# Fitting a nanobody to an Apple domain

How does a binder grip a surface that is partly oily and partly charged? This site, on an Apple domain-containing protein from Rotaria sp. Silwood2, has a largely nonpolar helix flanked by strands and by loops bearing charged side chains. A nanobody must cover the nonpolar parts without depriving polar groups of partners.

All structures and binding effects described here come from computation, not experiment.

Target sequence: MIMSSMIDVEFRCPNASCYPLAKISVSRLLYCQTACLAQERCRTINFHQSNNLCELFAEVPDNNDTILANTGTVLMTIIDGTRVPFD

Starting nanobody: QVQLVESVGGLVQPGDSLRLSCAASGPTFSKYAFAWFRQVPGKEREFVSHILSKIFAMYADSVEGRFTISRDSAKRTVYLQMNTLAPEDTAAYYCAAIRKYSGFIFDEDDYASWGQGTLVTVSS

Residues are numbered sequentially along each chain, not by an antibody scheme. Each candidate adds one nanobody mutation to the current lead, the best design so far, and is compared with it.

## 1. Position 57 in CDR2

Ala57 only grazes the target's Leu30, Tyr31 and Thr34. What does A57L do to binding?

The predicted effect is positive, and this candidate becomes the current lead. Leu57 makes a backbone hydrogen bond to the target's Thr34. Since that bond does not use the leucine side chain, any benefit may come from how the loop settles.

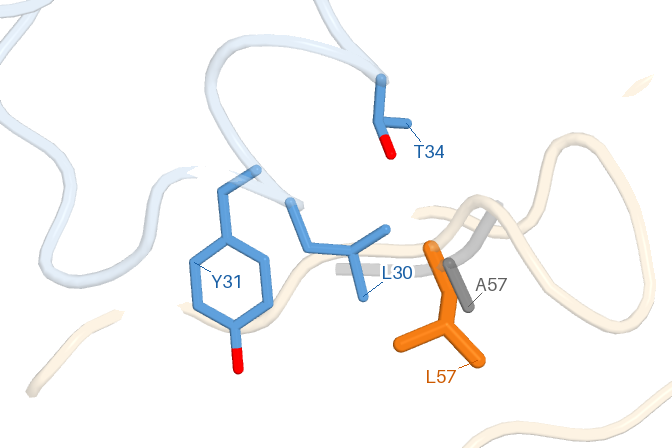
A57L near target residues Leu30, Tyr31 and Thr34, with the old side chain gray, the new one orange and the target blue. Each close-up shows one of several predicted models, with close polar atoms joined by dashes; a bond that most other predictions lack is treated as absent in the text.

## 2. Position 52 in CDR2

Leu52 rests against the target's Leu37. How does L52V, one carbon smaller, fare?

The predicted effect is strongly negative, so Leu52 stays. No reliable bound arrangement emerges, leaving no contacts to inspect. Valine may be too short to reach Leu37, or its branching near the backbone may disturb the loop.

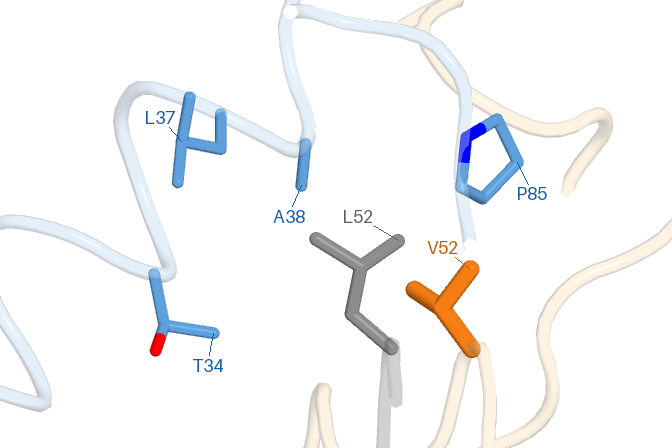
L52V with target residues Thr34, Leu37, Ala38 and Pro85.

## 3. Position 103 in CDR3

Gly103 lies at the edge of contact with the target's Ala38 and Gln39. What happens when G103Y adds a ring?

The predicted effect is neutral, and glycine remains. Tyr103 packs against Ala38 and hydrogen-bonds to it backbone to backbone, while the nanobody's Asp61 gains a hydrogen bond to the target's Ser27. Added contacts need not add up to a better design.

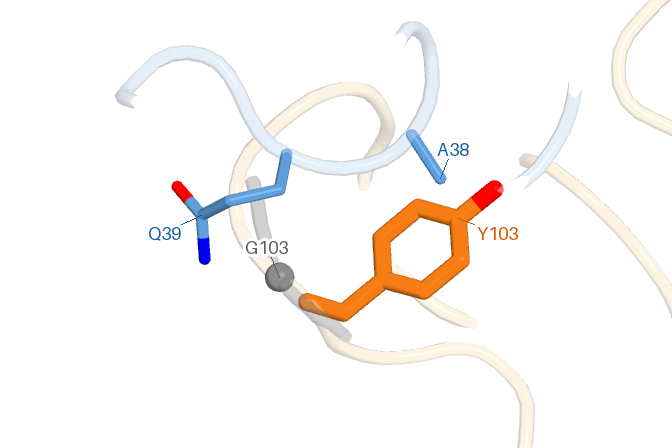
G103Y beside target residues Ala38 and Gln39.

## 4. Position 30 in CDR1

The nanobody's Ser30 brushes the target's Asp87. Does S30K, placing a positive charge near that acid, matter?

Predicted binding hardly moves, so serine is kept. Lys30 lies against Asp87 and hydrogen-bonds to its backbone, without forming a salt bridge. Asp87 ends the target chain, where mobility and water may make contacts worth little.

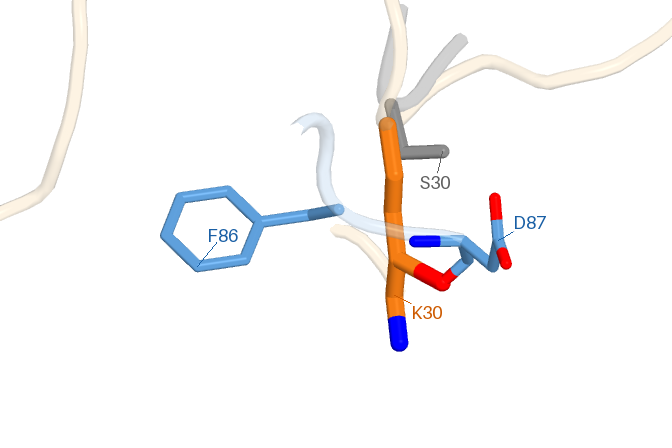
S30K near target residues Phe86 and Asp87.

## 5. Position 55 in CDR2

Ile55 makes only glancing contact with the target's Leu30. What follows from I55R?

Here the predicted effect is positive, and Arg55 joins the current lead. It merely skims the target's Ile2 and Leu30, and the nanobody's Phe56 loses contact with the target's Gln33. The contacts do not explain the gain, though this peripheral spot may suit a side chain with a polar tip.

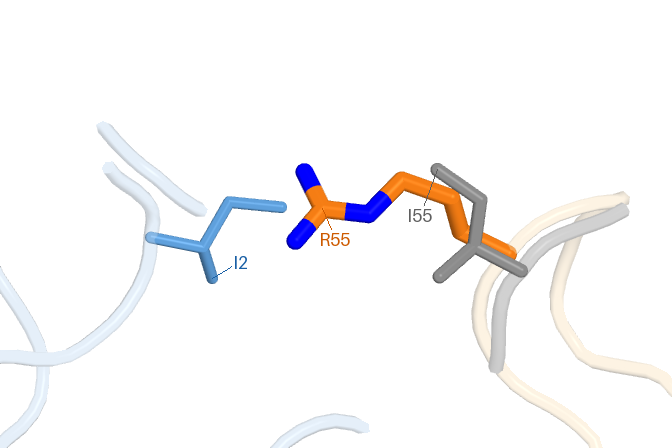
I55R with target residue Ile2.

## 6. Position 101 in CDR3

Tyr101 forms backbone-to-backbone hydrogen bonds with the target's Ala38 and Glu40, and leans on its Arg83 and Val84. What comes of removing the ring with Y101A?

A negative predicted effect keeps tyrosine in place. Ala101 retains both bonds and touches Glu40 and Arg83, but not Val84. Among other shifts, the nanobody's Ile105 leaves the target's Thr34 and Ala38. The ring probably supplies packing and helps seat CDR3.

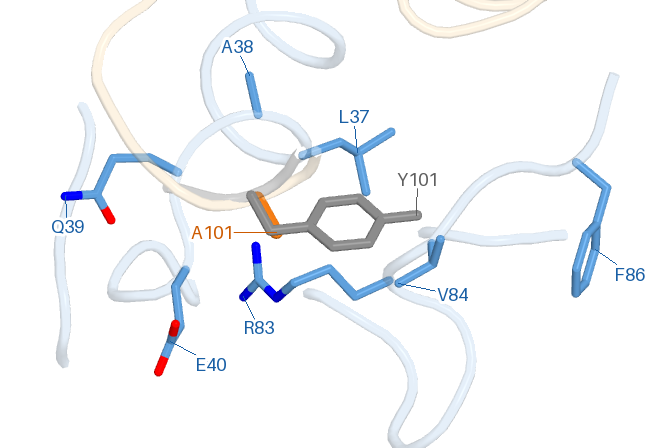
Y101A among target residues including Ala38, Glu40, Arg83 and Val84.

## 7. Position 104 in CDR3

Phe104 nestles against the target's Leu21, Ala22, Gln39 and Leu56. How does the extra hydroxyl of F104Y affect it?

The predicted effect comes out negative, and Phe104 is retained. Tyr104 touches the target's Ala22 and Ile24, giving up the other three partners. The backbone bond that the nanobody's Gly103 makes to the target's Ala38 in the current lead also disappears. This mostly nonpolar patch likely accommodates a hydroxyl poorly, displacing the ring.

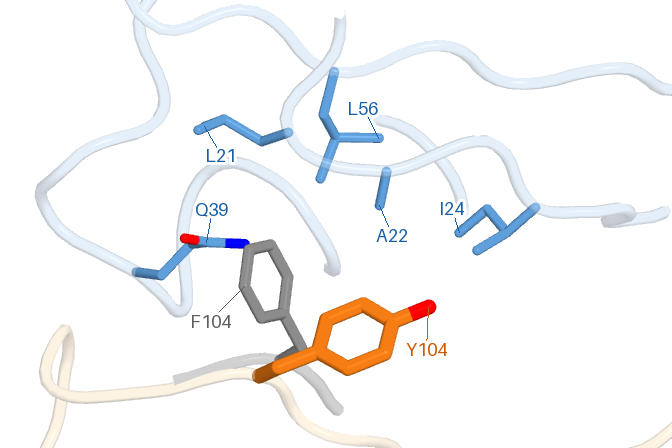
F104Y with target residues Leu21, Ala22, Ile24, Gln39 and Leu56.

## 8. Position 30 in CDR1

In the current lead, Ser30 has no consistent target partner. What does the nonpolar mutation S30I bring?

Its predicted effect is negligible, and serine stays. Ile30 packs against the target's Asp87. With polar, charged and oily residues faring alike, this position appears to contribute little.

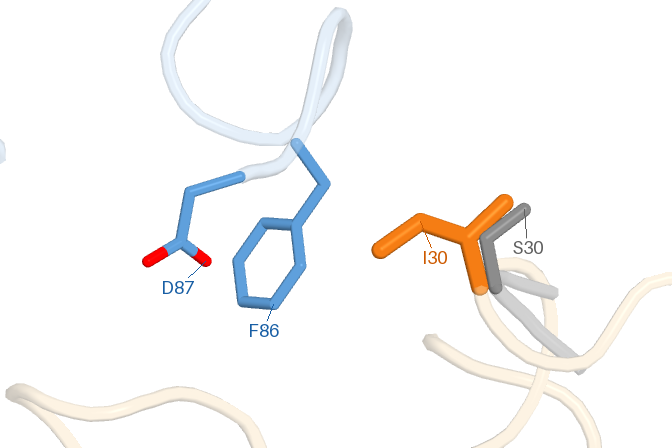
S30I near target residues Phe86 and Asp87.

## 9. Position 105 in CDR3

Ile105 sits on the target helix at Thr34, Ala35 and Ala38. How does the loop respond to I105P?

The predicted effect is positive, making this the current lead. Pro105 keeps Ala35 and Ala38 but releases Thr34. Next door, Phe106 gains the target's Ala22 and Leu56, although Phe104 loses Ala22 and two contacts outside CDR3 also drop away. Compact, rigid proline may fit the small alanines while holding Phe106 toward the strands.

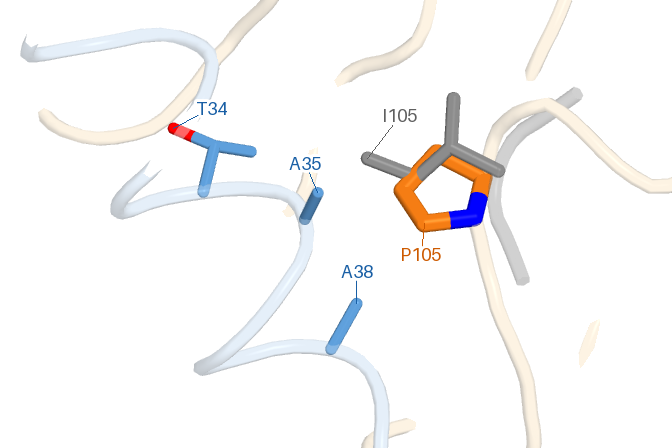
I105P against target residues Thr34, Ala35 and Ala38.

## 10. Position 103 in CDR3

Gly103 now shares a backbone hydrogen bond with the target's Ala38. What is the result of G103R?

For this candidate the predicted effect is negative, so glycine is kept. Arg103 lacks the bond and only grazes Ala38 and Gln39. Phe104 picks up the target's Ala22 and Ala35, while Phe106 loses Ala22 and Leu56. Tyrosine was tolerated here in an earlier lead, so the likely cause is a shifted loop rather than bulk alone.

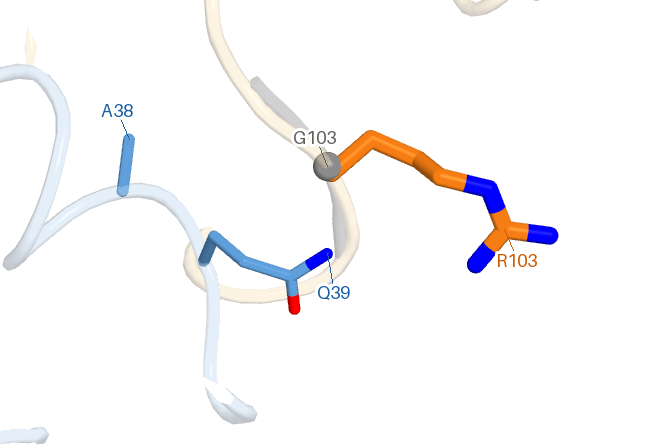
G103R beside target residues Ala38 and Gln39.

## 11. Position 57 in CDR2

Leu57 holds the target's Thr34 through a backbone hydrogen bond. Does the more flexible side chain of L57M make a difference?

The prediction is essentially unchanged, and leucine remains. Met57 keeps the bond, and neighboring Met58 gains contact with Thr34. The backbone seems to matter more than side-chain shape.

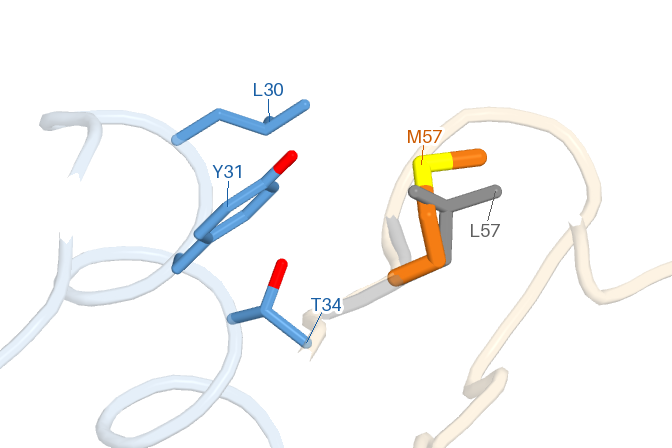
L57M near target residues Leu30, Tyr31 and Thr34.

## 12. Position 50 in CDR2

His50 falls just short of packing against the target's Thr34 and Ala38. What about the longer ring of H50Y?

Neutral is the predicted effect, so His50 stays. Tyr50 does pack against both residues. The cost of burying its hydroxyl might offset that contact, but the contacts alone give no explanation.

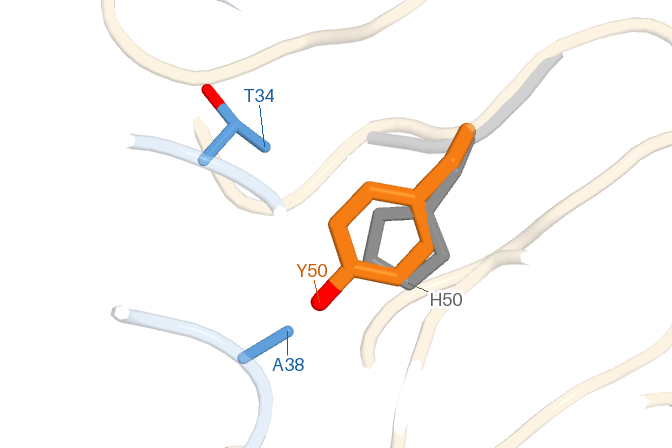
H50Y facing target residues Thr34 and Ala38.

## 13. Position 31 in CDR1

The nanobody's Lys31 lies against the target's Asp87. What happens when K31M removes its charge?

No appreciable effect is predicted, and lysine is retained. Met31 only skims the target's Pro85 and Phe86, while the nanobody's Ser30 comes to rest on Phe86. Pairing a charge with the target's tail seems dispensable.

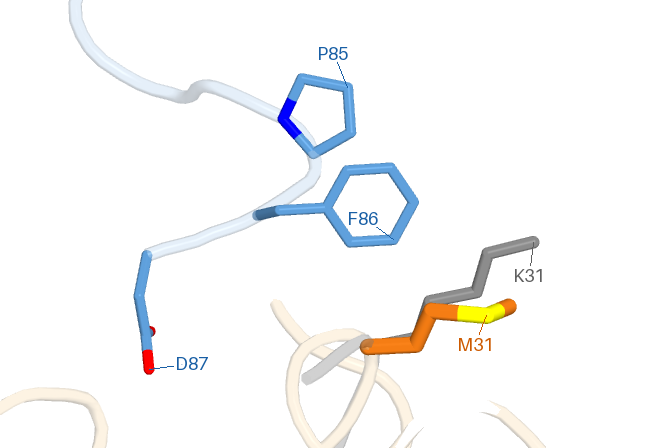
K31M with target residues Pro85, Phe86 and Asp87.

## 14. Position 55 in CDR2

Arg55 has only slight contact with the target's Leu30. How does R55Y compare?

The two are about level in predicted binding, so arginine remains. Tyr55 is similarly peripheral, and the nanobody's Tyr101 gains a hydrogen bond to the backbone of the target's Val84. Positive charge therefore seems unnecessary, and the earlier gain may reflect the removal of isoleucine.

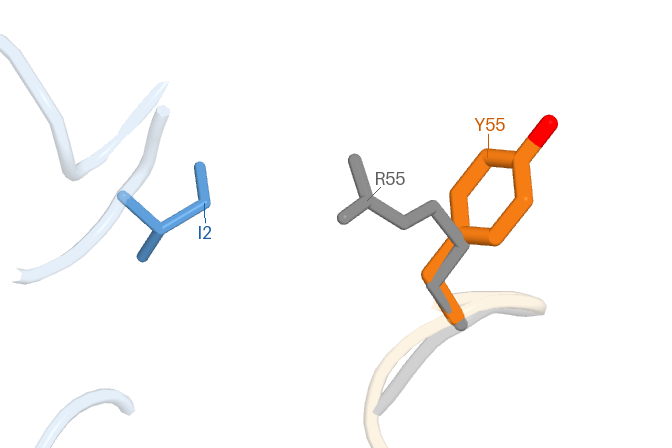
R55Y with target residue Ile2.

## 15. Position 57 in CDR2

Leu57 still makes its backbone bond to the target's Thr34. What does L57A, restoring the starting residue, do?

The predicted effect is neutral, and the current lead keeps leucine. Ala57 now makes the same bond, and neighboring Met58 packs against Thr34. The mutations adopted since may hold the loop in place without leucine, a reminder that a mutation's value can depend on its context.

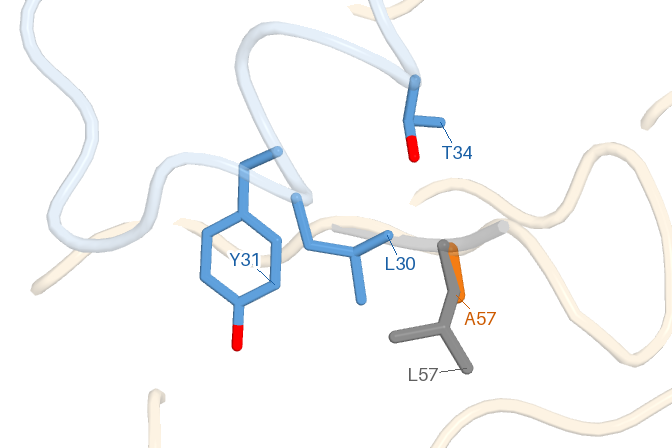
L57A near target residues Leu30, Tyr31 and Thr34.

## 16. Position 105 in CDR3

Pro105 covers the target's Ala35 and Ala38. How does the longer side chain of P105M fare?

The predicted effect is large and negative, so proline stays. Met105 touches both alanines and adds Thr34, as isoleucine did. The nanobody's Met58 and Tyr101 gain contacts too, but Phe106 loses the target's Leu56. A long, flexible residue probably sacrifices the loop shape that proline supports.

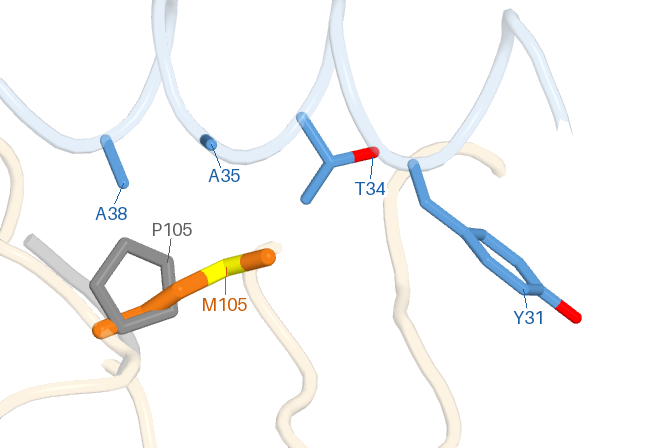
P105M against target residues Tyr31, Thr34, Ala35 and Ala38.

## What this target wants from a binder

The best design carries A57L, I55R and I105P. Its predicted binding is far better than that of the starting nanobody, and its interface is modelled with confidence.

Final nanobody: QVQLVESVGGLVQPGDSLRLSCAASGPTFSKYAFAWFRQVPGKEREFVSHILSKRFLMYADSVEGRFTISRDSAKRTVYLQMNTLAPEDTAAYYCAAIRKYSGFPFDEDDYASWGQGTLVTVSS

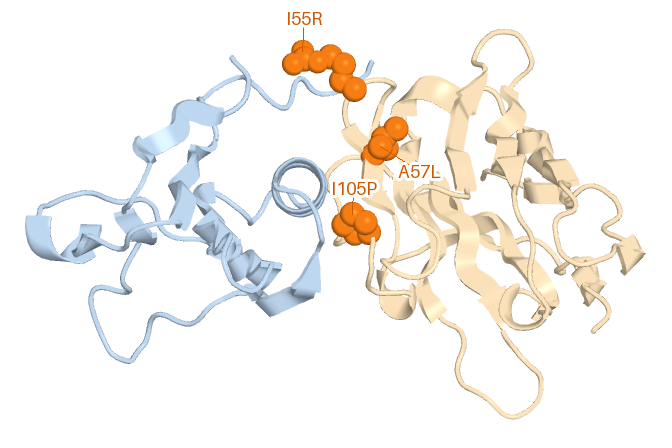
The final complex, with the target pale blue, the nanobody pale orange and the mutated side chains as orange spheres.

In CDR3, the predictions favor a backbone that hydrogen-bonds to the target's Ala38 and Glu40 through positions 101 to 103. They favor tyrosine at 101 against the target's Arg83, phenylalanine at 104 against its Leu21 and Leu56, and compact proline at 105 over its helix alanines, with the nanobody's Phe106 reaching the strands.

In CDR2, they favor leucine at 52 against the target's Leu37, a backbone bond from 57 to its Thr34, and arginine or tyrosine over isoleucine at 55. The nanobody's Phe56, Met58 and Tyr59 also cover the helix, and its framework Glu64 forms a salt bridge with the target's Arg28, though no mutation tests these or Phe106. Nanobody positions 30, 31 and 50 tolerate the substitutions tried.

The predictions argue against shortening Leu52, removing the ring at 101, adding a hydroxyl at 104, or placing arginine at 103 or methionine at 105. Overall, they favor close nonpolar fit and intact backbone bonds over simply adding contacts.